# Reading the interface between a minibinder and peroxiredoxin

The starting design is a helical minibinder of 94 residues with no dependable predicted placement on its target, a peroxiredoxin from Pseudomonadota. All structures and binding outcomes here come from computation, and none has been measured.

Target sequence: MTGLTVIVTTPDRVRFRAGLTLAIAQRALGGRVRLYCHEASVALLTQALRDDDDSAALASAGLPDRQGLIAMAQANGVTLIACQTGMAMMGLAMDGLADGVEAGGMMGLLADLGDDRLVTV

Starting binder sequence: LLRHLSRRARRQIAVMAYQFLAITADFYTEQFGDRDAARVLALFQSGRFREARREAARLARERRGSARGDFEAIALFIEEFGPDEAAEVLRELQ

Structure prediction before any mutation:
């Protein structure tokens, strides 16, 4: 199965949910799946220091919140990658990210792209 | 492979590639204590470009996950530009 690389371009929670949903769905169909958060969007990969604003509403609808989707993506073998430049911009260290998130750069992502489909959200 | 580009275009790409090497090496040094990554940058900054390329290529084979791609990219850019362009970029960015 051809792989998929997803680039998250903005720190928008709605787009991030769509990106994670896309990644999980593709992973269920097979092939490797990587999701890379560019620049400021690395903030979406942080551990919750407090509940996201929409966590209660999502729970009431029976839907996972941001952290739940991250955990689900990783449990299904989606690789989550934080942009090194973005971490520097946001003052983040690896221990501030969700467990299992990797660090990487855009050039490294593309050097290792292979035959993956490449999408941005 | 970049030979068809103007001198100015090649220079801009070389600067971006050096910035990537520096950011990457500093990141792995600071976040993971990766002395081998620091050594790649130090070799490059000392003008030891063949050694820097060989060390980056070795790290690309030995590291796992996304780090593999990072060091693969570093090794490729050092090879693509060669020593004359690398030296020129170092002189301007110091």
């Amino acid at each position: 199965m051809t792989g998929l690389t997803v680039i998250v371009t903005t720190p928008d929670r709605v787009r991030f949910r769509a990106g994670l949903t896309l990644a999980i769905a593709q992973r269920a169909l097979g092939g490797r799946v990587r999701l890379y958060c560019h620049e400021a969007s690395v903030a979406l990969l942080t551990q919750a220091l407090r509940d996201d604003d929409d966590s209660a509403a999502l729970a009431s609808a029976g839907l996972p919140d941001r952290q739940g989707l991250i955990a689900m993506a990783q449990a299904n073998g989606v690789t989550l990658i934080a942009c090194q430049t973005g971490m520097a911009m946001m003052g983040l260290a690896m221990d501030g990210l969700a467990d299992g998130v990797e660090a990487g750069g855009m050039m490294g992502l593309l050097a290792d792209l292979g035959d993956d489909r490449l999408v941005t959200v | 492979l970049l030979r068809h580009l103007s001198r100015r275009a090649r220079r801009q790409i070389a600067v971006m590639a050096y910035q990537f090497l520096a950011i990457t090496a500093d990141f792995y040094t600071e976040q993971f204590g990766d002395r081998d990554a620091a050594r790649v940058l130090a070799l490059f900054q000392s003008g030891r470009f063949r050694e820097a390329r060989r060390e980056a290529a070795r790290l690309a084979r030995e590291r796992r996950g996304s780090a593999r791609g990072d060091f693969e990219a570093i090794a490729l850019f050092i090879e693509e530009f060669g020593p004359d362009e690398a030296a020129e970029v170092l002189r301007e960015l110091q």

Each variant is compared with the reference, the best design so far. Replacements are always in the binder, and they carry forward only when a variant becomes the reference.

## Binder helices 1 and 4

Problem: What follows from A to M at position 73, in helix 4, where the alanine has no assignable partner?

Solution: The replacement is predicted to impair binding. The binder's placement remains uncertain, so contacts cannot explain why.

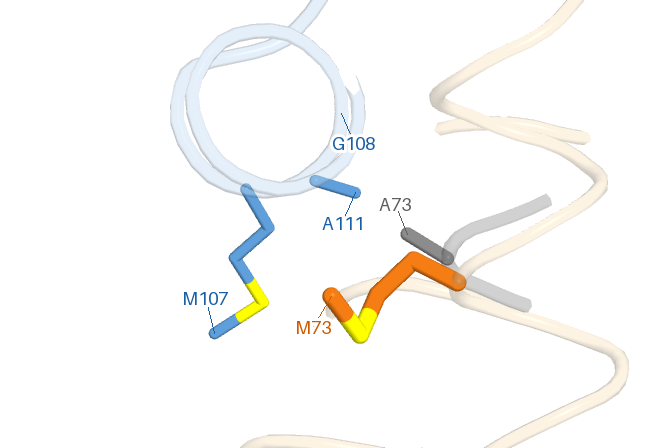
A to M at position 73, with the old side chain gray, the new one orange, and target M107, G108 and A111 blue. Only one of the repeated predictions is pictured each time, with dashes for its possible hydrogen bonds; the text goes by what most predictions agree on, which may be fewer bonds.

Problem: F to E at position 20 trades a ring with unknown contacts for a negative charge in helix 1. Does it matter?

Solution: It is predicted to be neutral. The binder now has a defined position, with E20 against target M107, but the starting design remains the reference.

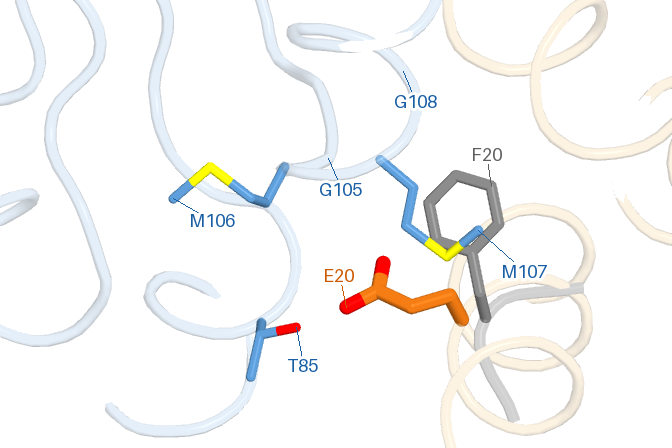
F to E at position 20, with target T85, G105, M106, M107 and G108.

Problem: What about Q to V at position 31 in helix 1, with D to T at position 70 and A to F at position 73 in helix 4? None has known contacts in the reference.

Solution: The combination is computed to be unfavorable. No reliable placement emerges, and no single replacement can be blamed.

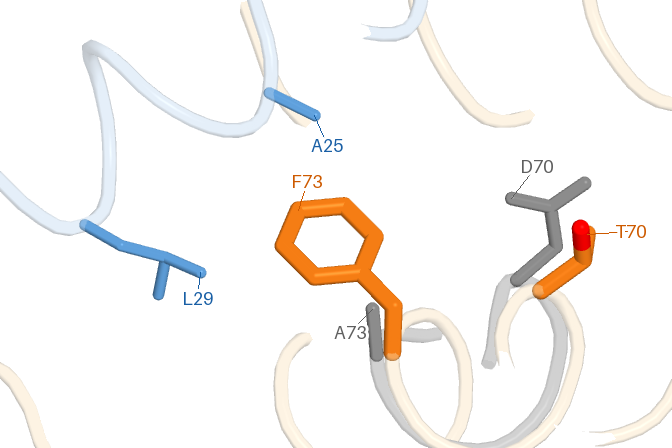
D to T at position 70 and A to F at position 73, with the old binder laid onto the new pose and target A25 and L29 drawn.

Problem: With contacts again unknown, what comes of M to Y at position 16 and F to W at position 32 in helix 1, plus S to L at position 66 in helix 4?

Solution: Together these larger side chains are expected to hurt binding. The complex is too uncertain to suggest a cause.

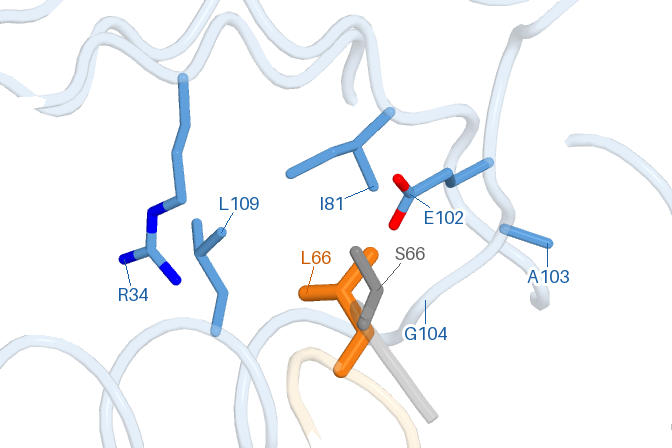
S to L at position 66, with target residues including I81, E102 and A103.

Problem: E to K at position 72 reverses a charge in helix 4, where the glutamate's partners are unknown. Which way does it go?

Solution: It is predicted to improve binding, and this variant becomes the reference. The binder takes a defined position, with K72 just brushing target A111 and D112. A glutamate there plausibly repels D112, so removing the negative charge may be what counts.

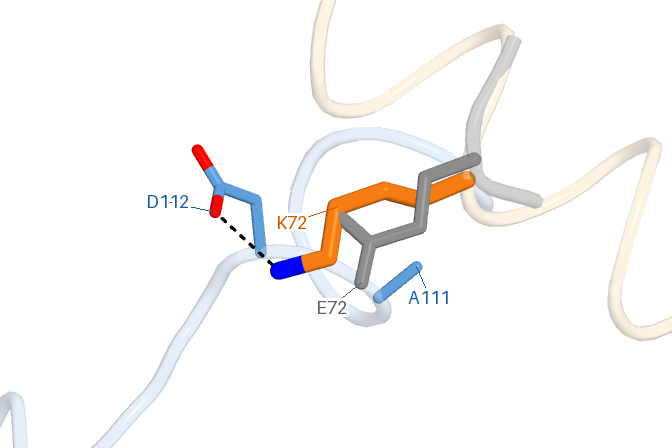
E to K at position 72, with target A111 and D112.

## Facing target M94, D112 and M107

Problem: Binder Q31 rests against target A93 and M94 and hydrogen-bonds to the M94 backbone. What does Q to L at position 31 do?

Solution: The predicted effect is strongly negative, and the binder loses its reliable placement. Leucine offers a nonpolar surface but no side-chain hydrogen bond, which suggests that the glutamine amide helps fix helix 1 on the target.

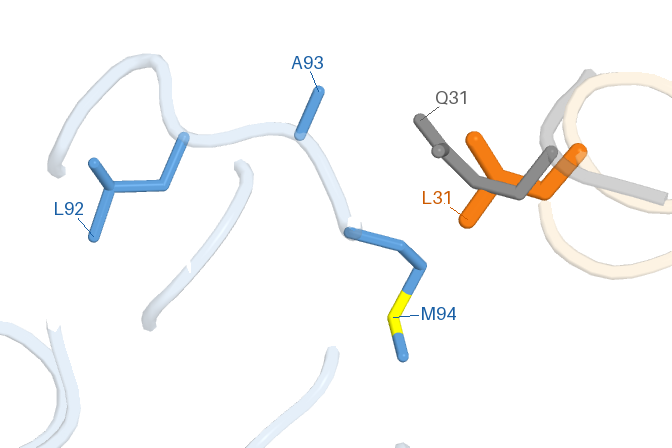
Q to L at position 31, with target L92, A93 and M94.

Problem: Binder I23, in helix 1, grazes target T85. In helix 4, R68 forms a salt bridge with target D112 near the like-charged target R32, and G69 skims target G108, A111 and D112. What results from I to N at position 23, R to Y at position 68 and G to T at position 69?

Solution: The set is predicted to be neutral and is not kept. N23 still grazes T85, Y68 lies against D112, and T69 meets G108 and D112. The salt bridge disappears, as does a hydrogen bond from binder Y28 to target Q84. New packing and less repulsion from R32 may offset those losses.

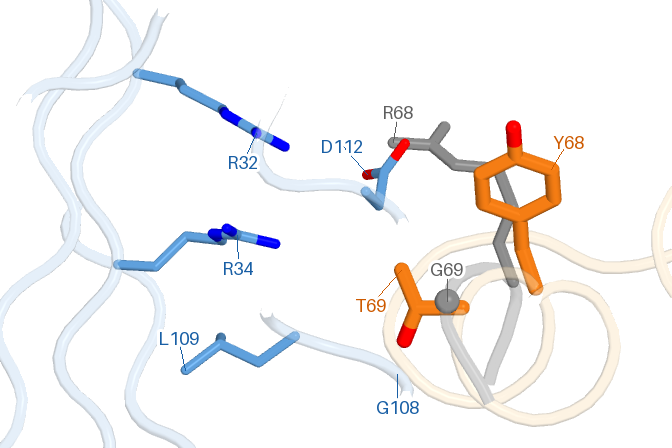
R to Y at position 68 and G to T at position 69, with target residues including R32, G108 and D112.

Problem: Binder R68 thus keeps its place by target D112 and R32. How does R to N at position 68 fare alone?

Solution: It is predicted to be deleterious, and the placement becomes uncertain. Asparagine gives up the charge pairing and is probably too short to supply the packing that tyrosine offers.

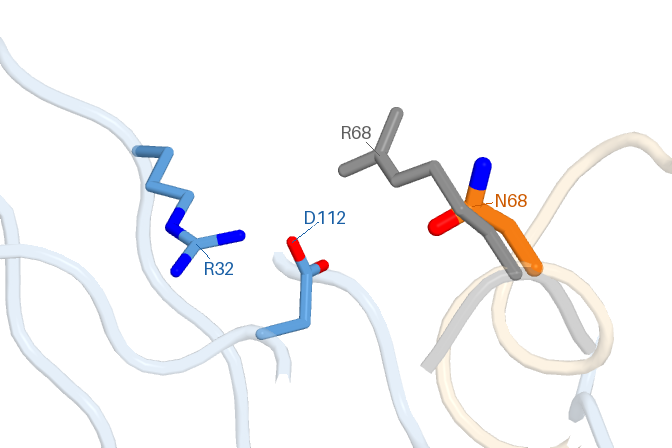
R to N at position 68, with target R32 and D112.

Problem: Binder A73 now sits against target M107. What does a hydroxyl change, in A to S at position 73?

Solution: The replacement is expected to hurt binding, and no dependable placement remains. A polar group probably suits the methionine poorly. Taken with the bulkier replacements tried in the starting design, this suggests a site for something small and nonpolar.

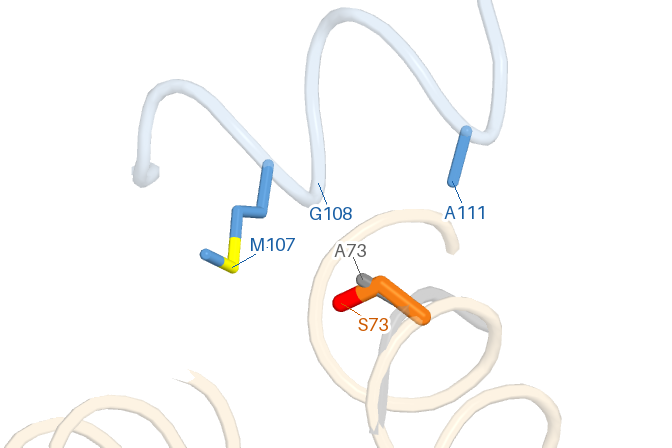
A to S at position 73, with target M107, G108 and A111.

## The region around target Q84, and a binder loop

Problem: Binder I23 only just reaches target T85. What happens with I to F at position 23?

Solution: The replacement is computed to be favorable and joins K72 in the reference. F23 lies across Q84, T85 and A88 on a target helix, probably covering surface that isoleucine cannot reach. That seems to outweigh the lost packing of binder F20 on target G105 and binder F27 on target M94, and a lost hydrogen bond from binder T24 to Q84.

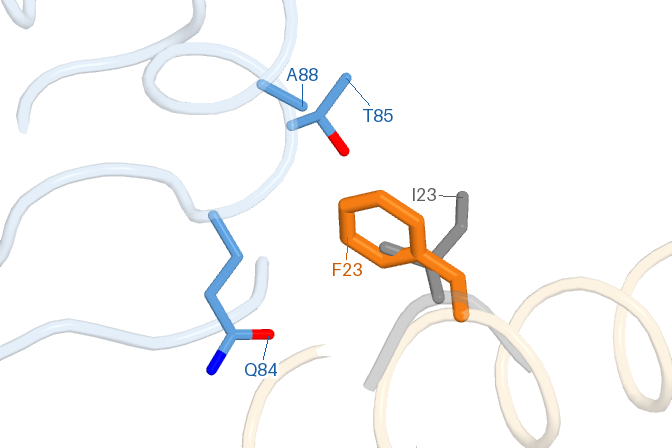
I to F at position 23, with target Q84, T85 and A88.

Problem: Binder R64 lies in a loop and has no lasting target contact. What is the effect of R to P at position 64?

Solution: Predicted binding is essentially unchanged, and the reference stays. Proline makes no lasting contact either, and the loop apparently tolerates its restricted backbone.

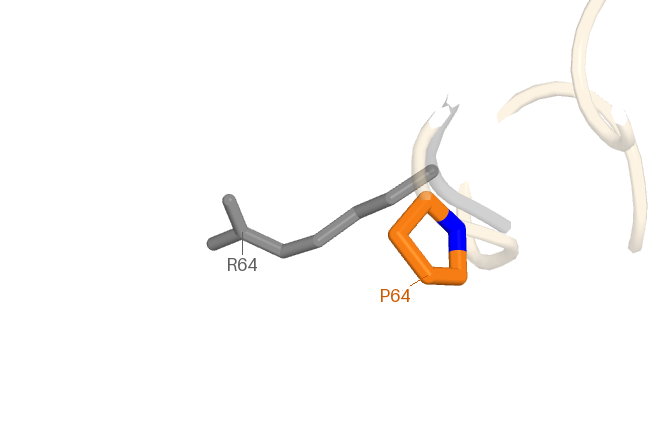
R to P at position 64, with no target residue near enough to draw.

Problem: Binder D70 hydrogen-bonds to target Q84 and the backbone of target G105. What does D to T at position 70 do by itself?

Solution: It is predicted to impair binding. T70 merely brushes target G108, the aspartate's hydrogen bonds are gone, and binder Y28 loses its bond to Q84. A hydroxyl probably cannot match the reach and geometry of the carboxylate.

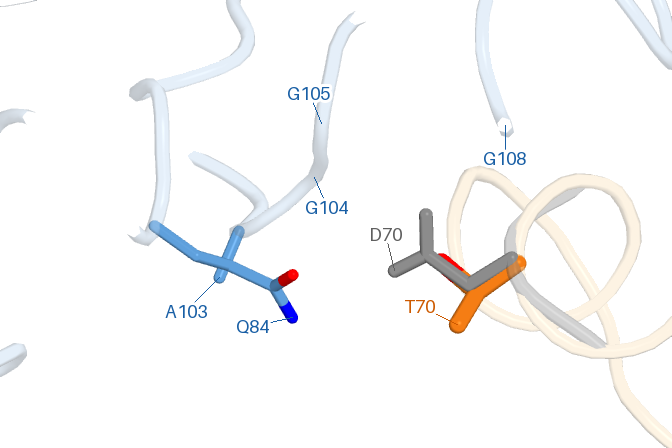
D to T at position 70, with target residues including Q84, G105 and G108.

Problem: With F23 in place, binder Q31 still contacts target A93 and M94 and bonds to the M94 backbone. How does Q to L at position 31 fare in this setting?

Solution: It is again computed to be strongly unfavorable. This time the contacts can be read: L31 only skims target M87, A93 and M94, without the backbone hydrogen bond, and binder Y28 lets go of target Q84. This supports the inference that the site needs the amide.

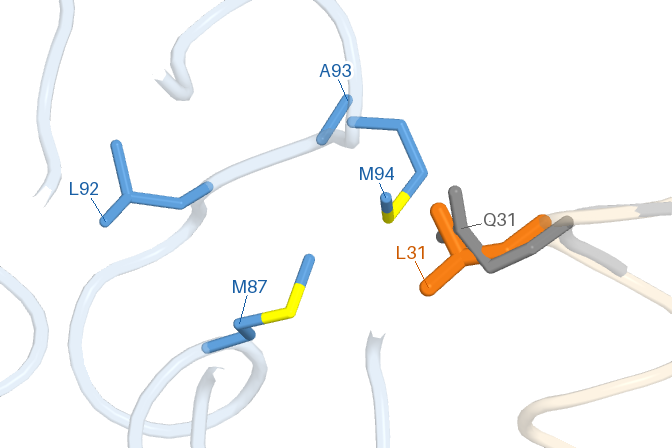
Q to L at position 31, with target M87, L92, A93 and M94.

Problem: Binder F27, in helix 1, nestles against target Q84, M87 and A103. What comes of F to Y at position 27?

Solution: It is predicted to be severely deleterious, leaving the binder without a reliable placement. Tyrosine adds only a hydroxyl, so the ring tip probably lies where there is no room, or no partner, for a polar group.

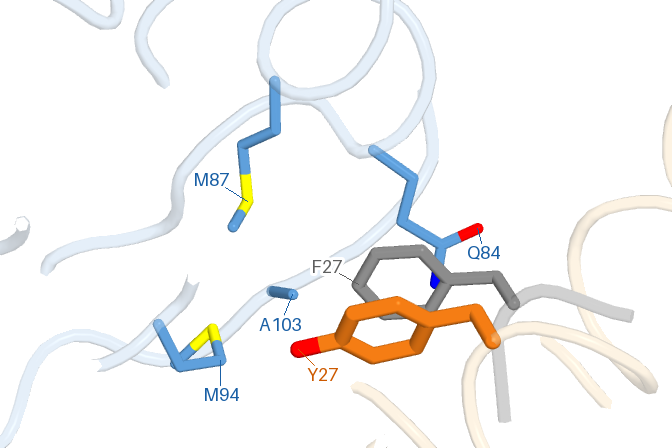
F to Y at position 27, with target Q84, M87, M94 and A103.

## The rim and the scaffold behind it

Problem: In the current reference, binder K72 forms a salt bridge with target D112. What does K to L at position 72 do?

Solution: It is predicted to be neutral, so lysine stays. L72 rests against D112, while binder Y28 loses its bond to target Q84 and binder Q31 its packing on target M94. Since an uncharged residue does about as well, the earlier gain probably owes more to removing glutamate than to making a salt bridge.

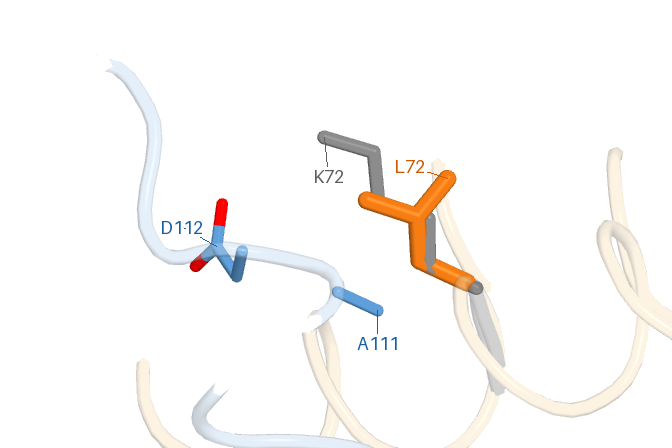
K to L at position 72, with target A111 and D112.

Problem: Binder R35 is a loop residue with no persistent target contact. What follows from R to P at position 35?

Solution: The predicted effect is positive, and P35 enters the reference. It has no persistent contact itself, but binder K72 gains packing on target D112. Proline may steady the loop, though the contacts do not establish this. The bond from binder Y28 to target Q84 is lost here too, so it appears dispensable.

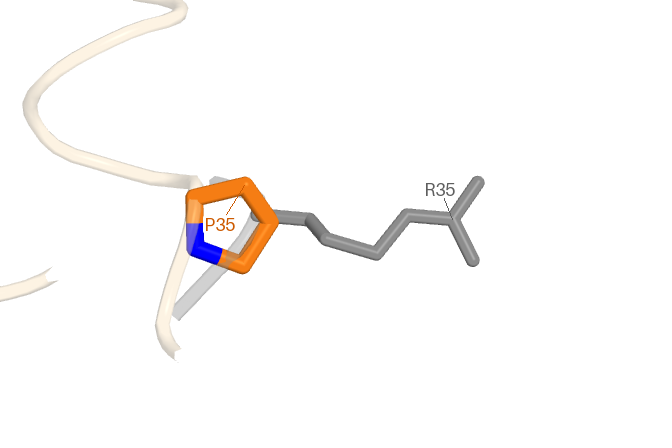
R to P at position 35, with no target residue close enough to show.

Problem: Binder A25 belongs to helix 1 but does not steadily touch the target. What about A to L at position 25?

Solution: It is computed to be unfavorable. L25 gains no steady contact, and binder K72 loses its packing on target D112. Extra bulk may shift the binder's helices, but the cause is unclear.

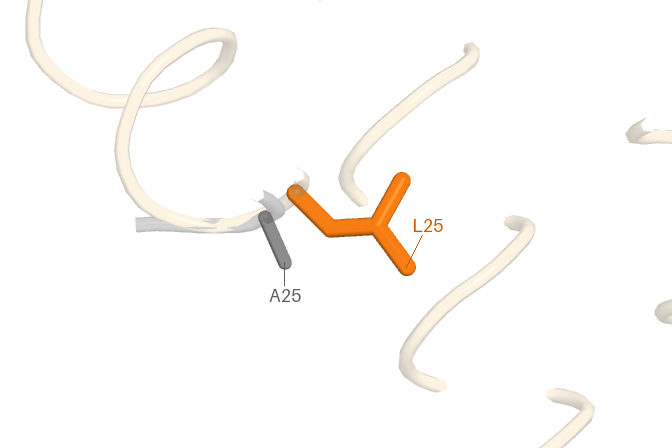
A to L at position 25, with no target residue within drawing range.

Problem: What results from S to P at position 6 in a loop, T to V at position 29 in helix 1 and F to I at position 81 in helix 4? None of the old residues holds a target contact.

Solution: The set is predicted to be beneficial and becomes the reference. The new residues hold no target contacts either, and binder F23 loses its packing on target T85. The contacts do not explain the gain, and no replacement can be credited alone.

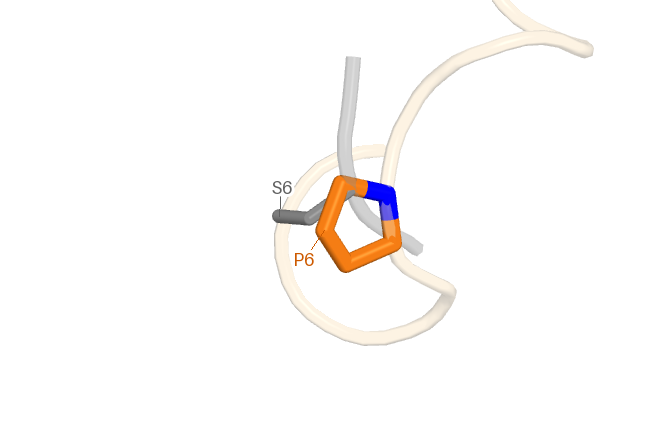
S to P at position 6, with no target residue near enough to appear.

## The whole interface

This last variant is the best overall, carrying P6, F23, V29, P35, K72 and I81. It is predicted to bind far better than the starting design, with a confidently modelled interface.

Final binder sequence: LLRHLPRRARRQIAVMAYQFLAFTADFYVEQFGDPDAARVLALFQSGRFREARREAARLARERRGSARGDFKAIALFIEEIGPDEAAEVLRELQ

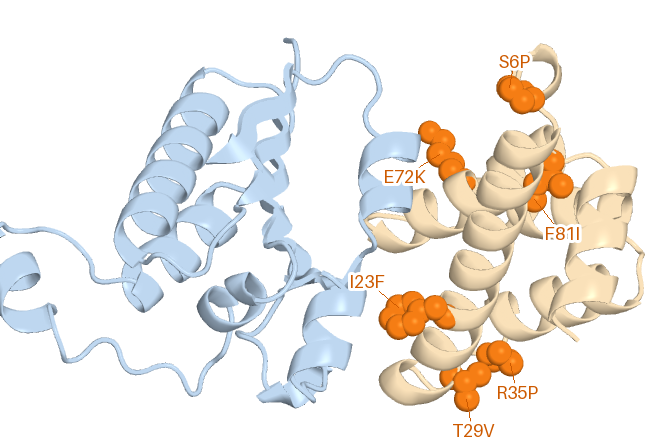
The final complex, with the target pale blue, the binder pale orange and the side chains that differ from the start as orange spheres.

On binder helix 1, the predictions favor nonpolar rings: F23 against target Q84 and A88, and F27 against target Q84, M87 and A103. They strongly favor glutamine over leucine at position 31, where the amide bonds to the backbone of target M94. Binder F32 also rests on that methionine. Target M107 is covered by binder F20, A73 and F77, with a small nonpolar side chain preferred at 73, while position 20 tolerates glutamate in the starting design.

On binder helix 4, the predictions favor aspartate at 70, bonding to target Q84 and the G105 backbone. Beside target D112, they favor a long side chain such as arginine at 68 and a positive or nonpolar one at 72. Binder S66 hydrogen-bonds to target E102, though no variant tests it alone. Away from the target, proline is favored in the loop at 35.

The predictions argue against a negative charge at 72, a hydroxyl on the ring at 27, bulk or polarity at 73, asparagine at 68, leucine at 25, and giving up the hydrogen bonds at 31 or 70.